# Recognizing an exposed phenylalanine on CopC

A phenylalanine on a short helix is the most distinctive residue of this site on CopC, a bacterial copper resistance protein. A leucine sits next to it, and polar and charged residues lie nearby on strands and loops. The binder is a helical miniprotein of 91 residues.

Target sequence: MKFRIVTGIILLIACAPVKTWAHAFPDHSEPTVGSTLRESPKIVKIWFDSYLESLFSSIEVFDQNQTRIDKKDGQVNEADPTLLSVNLPRLSPGLYTVRWVVVSRDGHKTEGDFKFRIEKP

Starting binder sequence: SELEEMREELLEALKKADPSDPETWSEFLSKMREFIAAYKELRREVGEEIEETEDEEERRRLEELAAKIDRLIRRMEKLYEHYLQEARRHQ

Modelled complex:
Amino acid sequence: MKFRIVTGIILLIACAPVKTWAHAFPDHSEPTVGSTLRESPKIVKIWFDSYLESLFSSIEVFDQNQTRIDKKDGQVNEADPTLLSVNLPRLSPGLYTVRWVVVSRDGHKTEGDFKFRIEKP
Amino acid sequence: SELEEMREELLEALKKADPSDPETWSEFLSKMREFIAAYKELRREVGEEIEETEDEEERRRLEELAAKIDRLIRRMEKLYEHYLQEARRHQ
């Protein structure tokens, strides 16, 4: 568990226990954080521990020269609003950085990054 | 499209936005307000199309679209109000 907020604005007047809500943080990803892959992945997927606001969430992938190389089609999955993904072209061996900025449905902005490596044949 | 361009501008403003920095926060809120207004205009246009459409199946699809847009607008308006309160807490 990465972060908890006890109440939202709408719930401030409630006397009953409220569910904690938290900033959205990654639960797991494909590629896995820090992994080394033998083949170029076609997509980056990140599952968050909270629902995302799709219109306010983004994901980008950069090579070692800080050049953006993803297909610029990052999206939150309609059937699973915890899933943020972006498609990739065929990538050369090297180190890549995934950068993400998301807003949870309770309005909290979070951001982060992780790396993966594509191995030389 | 114009909506997609507005979204990109909104996201760029969001990346820079800091509730304790009134200039960046005001810029973000301004972009968000414009974005919501654009969605409201889209909703109005869909409503006009529904009135003009004679085919029952096409009208049903348009009504489903209108309902989706309504939900998005409501969520964005609630989020906008939340962000206004964030600004006041840092004033």

The two hydrophobic target residues are F56 and L55. All structures and changes in binding described here come from computer prediction, with no laboratory measurement. Substitutions are always in the binder, and each mutant is compared with the parent sequence, meaning the best design up to that point.

## The periphery and the edges of the site

The first mutant combines L42A in helix 2 with R61E in helix 3. Neither original residue makes a lasting contact with CopC. Predicted binding is essentially unchanged, and the parent sequence is kept. The new side chains also stay clear of the target, which probably explains why a smaller residue and a reversed charge matter so little.

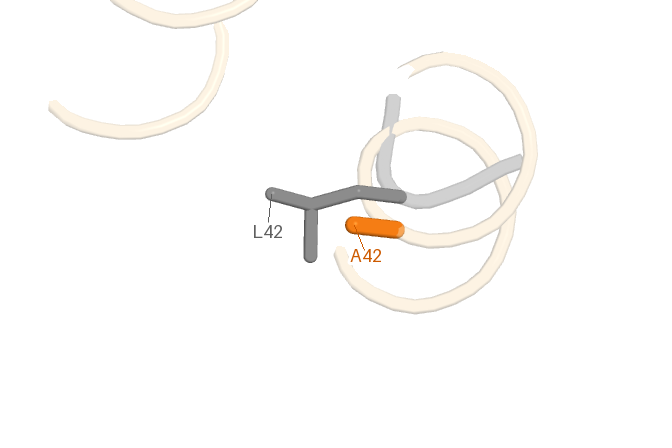
The binder's L42A, with no target residue near enough to draw; in close-ups, old side chains are gray, new ones orange and target residues blue. These views use one predicted model apiece and draw its polar contacts as dashes; the text counts only contacts that most of the models share.

R7M and L10F both lie in helix 1. R7 rests on target L55 and hydrogen-bonds to the backbone of S54, L55 and S57, while L10 packs against target F56. Predicted binding is greatly reduced, and no reliable bound structure emerges. Methionine cannot supply arginine's hydrogen bonds, and phenylalanine may crowd F56, but the two effects cannot be separated.

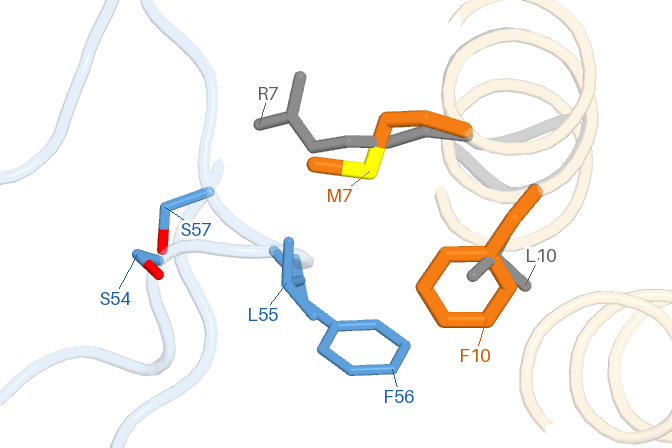
R7M and L10F, overlaid on the parent pose beside target S54, L55, F56 and S57.

The next mutant carries A17V, R75Y and Y83D. The loop residue A17 grazes target K109. In helix 3, R75 forms a salt bridge with target E53, despite lying near the like-charged R105, and Y83 lies against target G107 and hydrogen-bonds to its backbone. The combination is expected to reduce affinity sharply. With the placement of the binder uncertain, the lost charge pair and the lost tyrosine are both plausible causes.

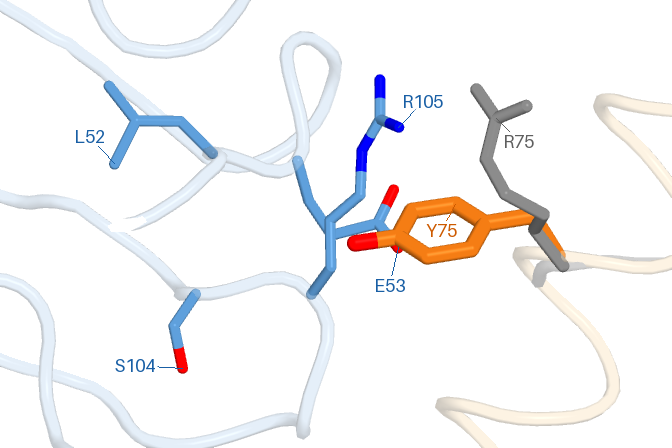
R75Y, overlaid on the parent pose near target E53 and R105.

F28V shrinks a helix 2 residue that lightly touches target F56, and R75M neutralizes the partner of target E53. Predicted binding falls steeply, leaving no dependable pose. Methionine keeps much of arginine's length but cannot form a salt bridge, although the missing aromatic ring could matter just as much.

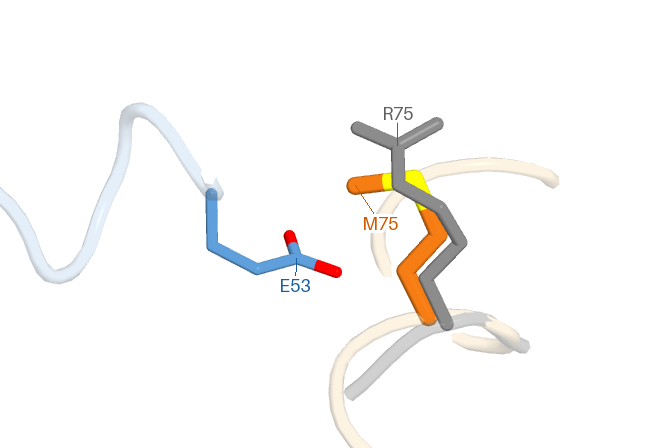
R75M, overlaid on the parent pose next to target E53.

## The surface facing target F56

L11D changes a helix 1 leucine that packs on target F56. It comes with A17V and Y39S, at positions that only brush target K109 and L55, respectively. Predicted binding is much reduced, and the complex is poorly defined. Burying a carboxylate beside a phenyl ring is generally costly, so aspartate is a reasonable suspect among the three.

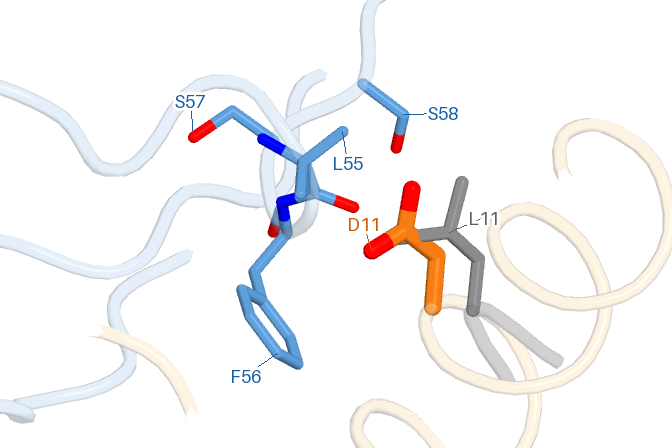
L11D, overlaid on the parent pose near target L55, F56, S57 and S58.

R7E alone reverses the charge of the residue that bonds to the target backbone around L55. A large loss of affinity is expected, and no convincing complex forms in the model. Arginine's likely partners are backbone carbonyl oxygens, which need a hydrogen-bond donor. Glutamate offers only acceptors.

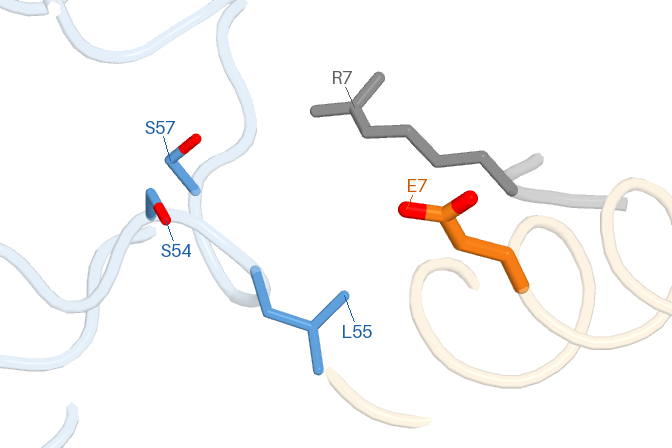
R7E beside target S54, L55 and S57.

L14A shortens a helix 1 side chain that packs against target F56 and K109, at a position whose backbone also hydrogen-bonds to K109. Predicted binding is greatly reduced, with no clear docking arrangement. Alanine retains the backbone atoms, so the loss probably comes from the leucine's hydrophobic bulk.

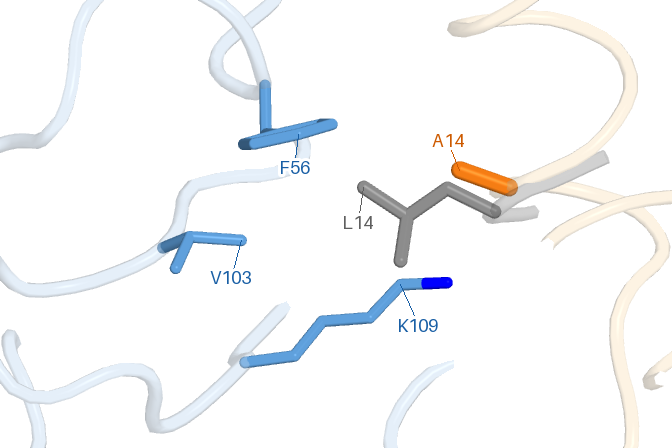
L14A with target F56, V103 and K109.

F28N puts a small amide in place of the ring that skims target F56. This single substitution is expected to reduce affinity severely, and the binder has no well-supported position. So slight a contact hardly explains the result. F28 may instead support the binder's own core and hold the wall of the pocket in shape.

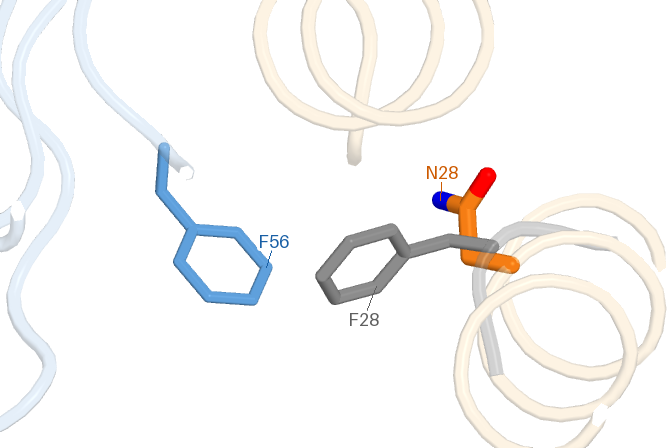
F28N, overlaid on the parent pose near target F56.

M32Q alters a helix 2 residue packed on target F56, while R71Y alters a helix 3 residue with no persistent target contact. Predicted binding is improved, and this mutant becomes the parent sequence. Q32 still packs on F56, and Y71 just reaches target R105. Elsewhere, binder Y39 settles against target L55, R75 gains a hydrogen bond to the R105 backbone, and L79 trades contact with target G107 for E53. The gain may reflect a small reseating of the helices, and neither substitution can be credited alone.

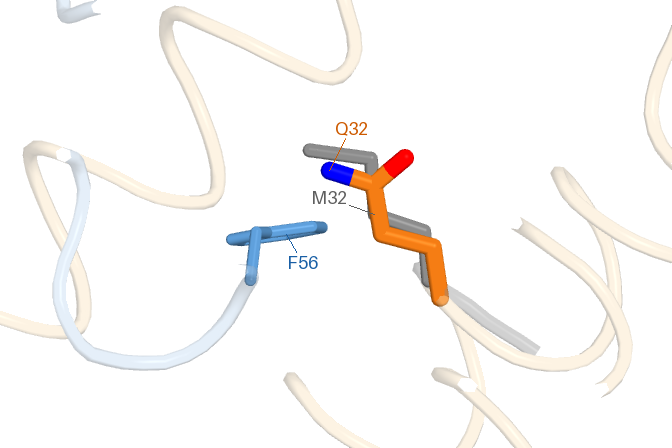
M32Q beside target F56.

## The packing around target L55 and F56

L72F enlarges a helix 3 leucine that rests against target L55. Predicted binding drops sharply, and the model finds no trustworthy pose. Both side chains are hydrophobic, so shape is the likely problem: a rigid ring may not fit the space that leucine fills.

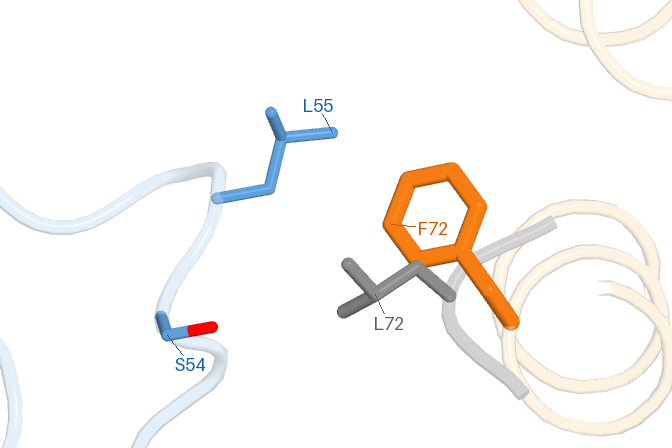
L72F next to target S54 and L55.

L14W is paired with A17L. In the current parent sequence, L14 packs on target F56, V103 and K109, and both positions hydrogen-bond to K109 through their backbones. The pair is expected to reduce affinity greatly, and the bound structure is unresolved. Extra bulk may push this end of helix 1 off the target strand. Together with L14A, this suggests a narrow size preference, though A17L could be responsible here.

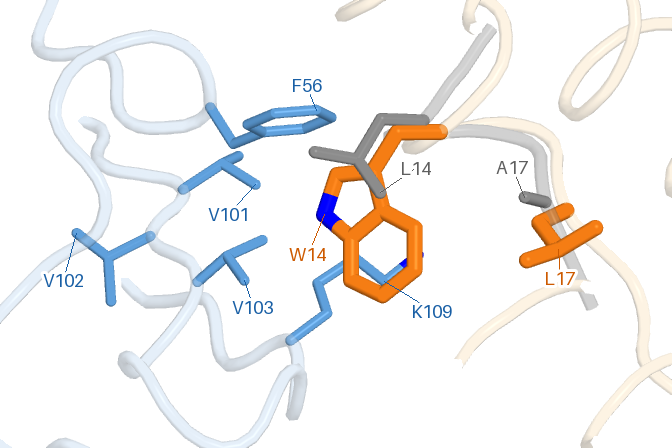
L14W and A17L, overlaid on the parent pose near target F56, V103 and K109.

L10E and L72I replace leucines that contact target F56 and L55, respectively. Predicted binding is far weaker, with no credible placement of the binder. Glutamate brings charge to a nonpolar contact, while isoleucine branches closer to the backbone and suits a helix less well. Either could disturb the fit.

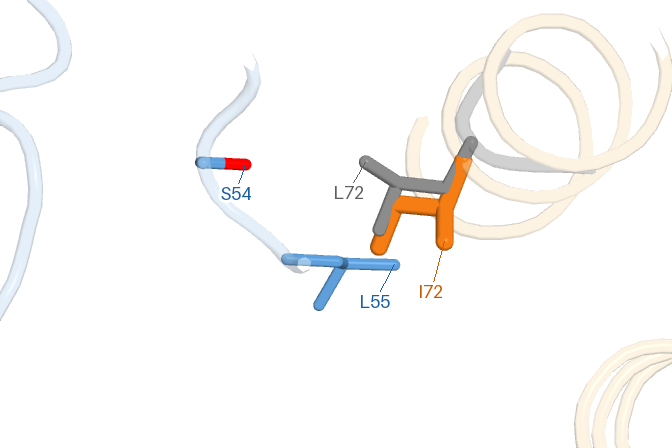
L72I, overlaid on the parent pose beside target S54 and L55.

Another mutant combines L11M, Y71F and L79K. L11 packs on target F56, Y71 grazes target R105, and L79 in helix 3 touches target E53 and F56. Predicted binding is heavily reduced, and the docking becomes uncertain. L79K is the most drastic change in chemistry. Lysine could in principle pair with E53, but it may instead leave a charge buried beside F56.

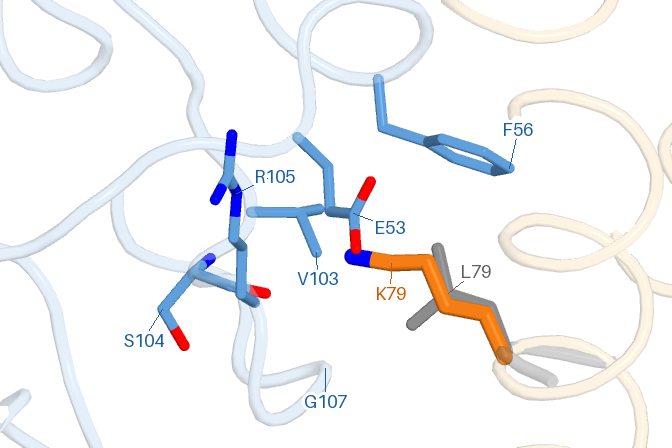
L79K, overlaid on the parent pose among target E53, F56, V103 and G107.

## The target backbone and its neighboring side chains

R7Q places a neutral amide where arginine leans on target L55 and bonds to the backbone from S54 to S57. The substitution is expected to enhance affinity, and it is carried forward. Q7 keeps a hydrogen bond to the L55 backbone only, so a longer list of contacts need not mean a better design. Unlike methionine or glutamate, glutamine can donate a hydrogen bond, and it may cost less than arginine to remove from water.

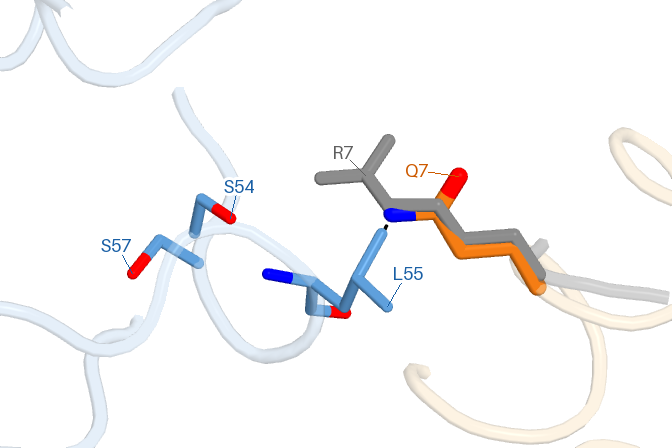
R7Q with target S54, L55 and S57.

L11Q, at a position packed on target F56, is combined with S26D in helix 2 and K78Y in helix 3, where neither original residue contacts CopC consistently. Predicted binding is greatly reduced, and no firm pose is obtained. The contacts do not identify the cause, since substitutions away from the target can also act through the binder's fold.

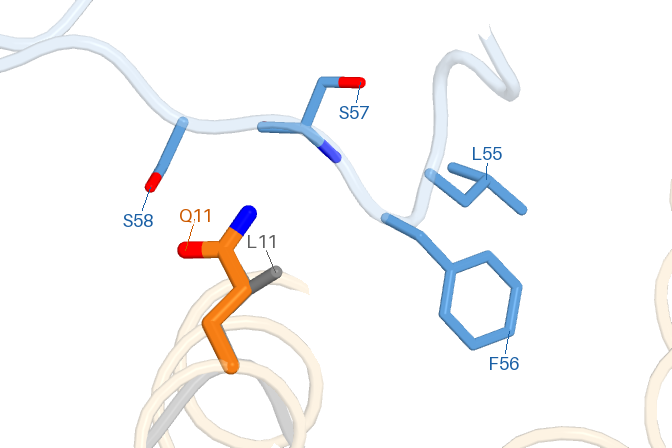
L11Q, overlaid on the parent pose near target L55, F56, S57 and S58.

Q32M restores the original methionine against target F56. Its companion, R75H, replaces the arginine that packs and pairs with target E53 and bonds to the R105 backbone. A steep fall in affinity is expected, and the complex is no longer well defined. Histidine is shorter and mostly neutral, so it probably cannot maintain these links. Every mutant lacking R75 fares poorly, although each also carries another change.

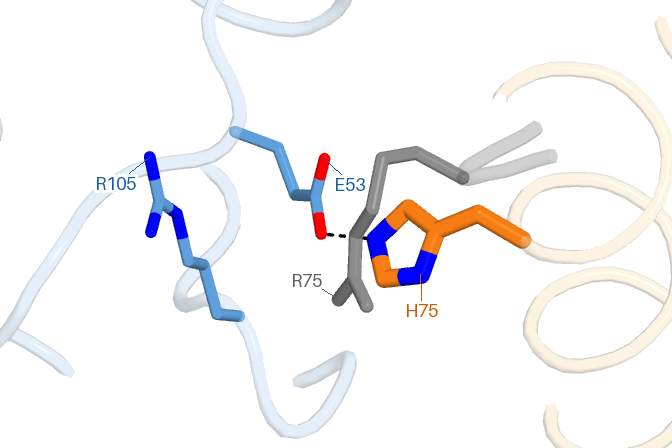
R75H near target E53 and R105.

L11Q now appears with I36M. L11 packs on target F56, while I36 in helix 2 has no regular target contact. Predicted binding is improved, giving a new parent sequence. Q11 hydrogen-bonds to the backbone of target L55 and S57, and M36 stays out of the interface. The amide plausibly satisfies backbone groups that leucine cannot, though M36 may help indirectly. The earlier loss with L11Q therefore seems to depend on S26D, K78Y or both.

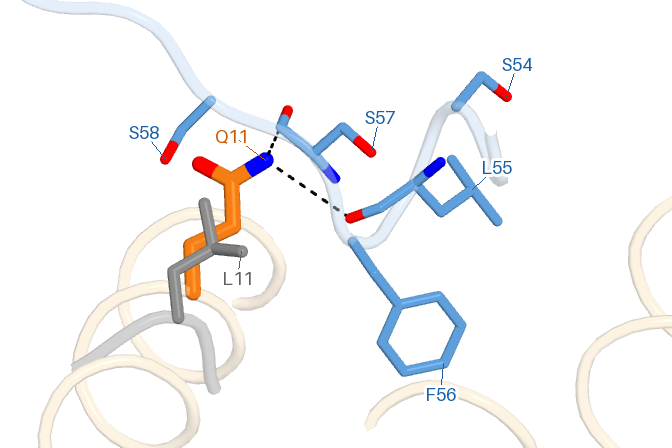
L11Q beside target S54 through S58.

F35L, E64A and M76L are made together. F35 in helix 2 packs on target L55. In helix 3, M76 packs on target L55 and F56, and E64 makes no sustained contact. This mutant is expected to enhance affinity, and all three substitutions are kept. L76 preserves methionine's contacts, L35 only brushes L55, and A64 remains off the target. Binder Q11 and Y83 gain packing on F56, while Q7 loses its backbone hydrogen bond. Repacking may close the helices more snugly around the ring, but no individual contribution is isolated.

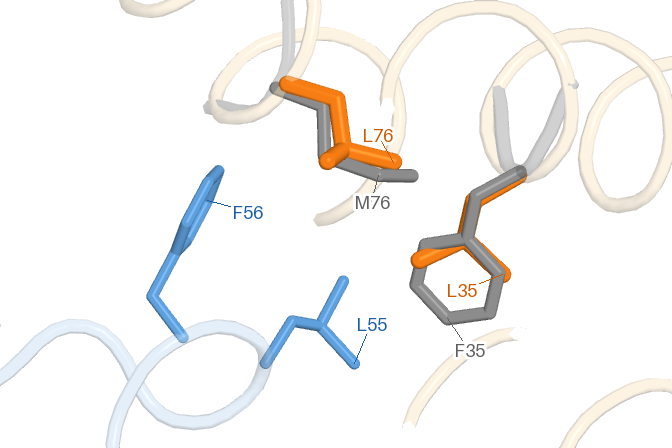
M76L and F35L with target L55 and F56.

## The interface as a whole

That mutant is the best design overall, with a confidently modelled interface and predicted binding much improved over the start. It carries R7Q, L11Q, M32Q, F35L, I36M, E64A, R71Y and M76L.

Final binder sequence: SELEEMQEELQEALKKADPSDPETWSEFLSKQRELMAAYKELRREVGEEIEETEDEEERRRLEALAAKIDYLIRRLEKLYEHYLQEARRHQ

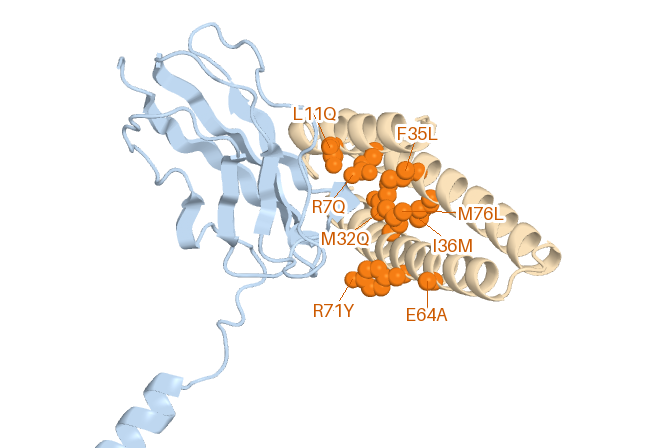
The final complex, with the target pale blue, the binder pale orange and side chains that differ from the start shown as orange spheres.

The predictions favor a close-fitting, uncharged pocket for target F56, lined by binder L10, L14, F28, L76, L79 and Y83, with glutamines at 11 and 32. Target L55 is covered by binder Q7, Y39, L72 and L76. The separately tested positions favor leucine at 14 and 72, phenylalanine at 28 and glutamine at 7.

Around this pocket, the favored design uses Q11 to hydrogen-bond to the target backbone at L55 and S57, and Y83 to do so at G107. The binder backbone at 14 and 17 meets target K109. Positive side chains pair with the flanking acids, R75 with target E53 and K15 with target E60, though position 15 is untested.

The predictions argue against an acid at binder position 7, a small residue at 14, a small polar one at 28 and an aromatic ring at 72. Less directly, from combined substitutions, they discourage charges at 10, 11 or 79, extra bulk at 14 and 17, and the loss of arginine at 75.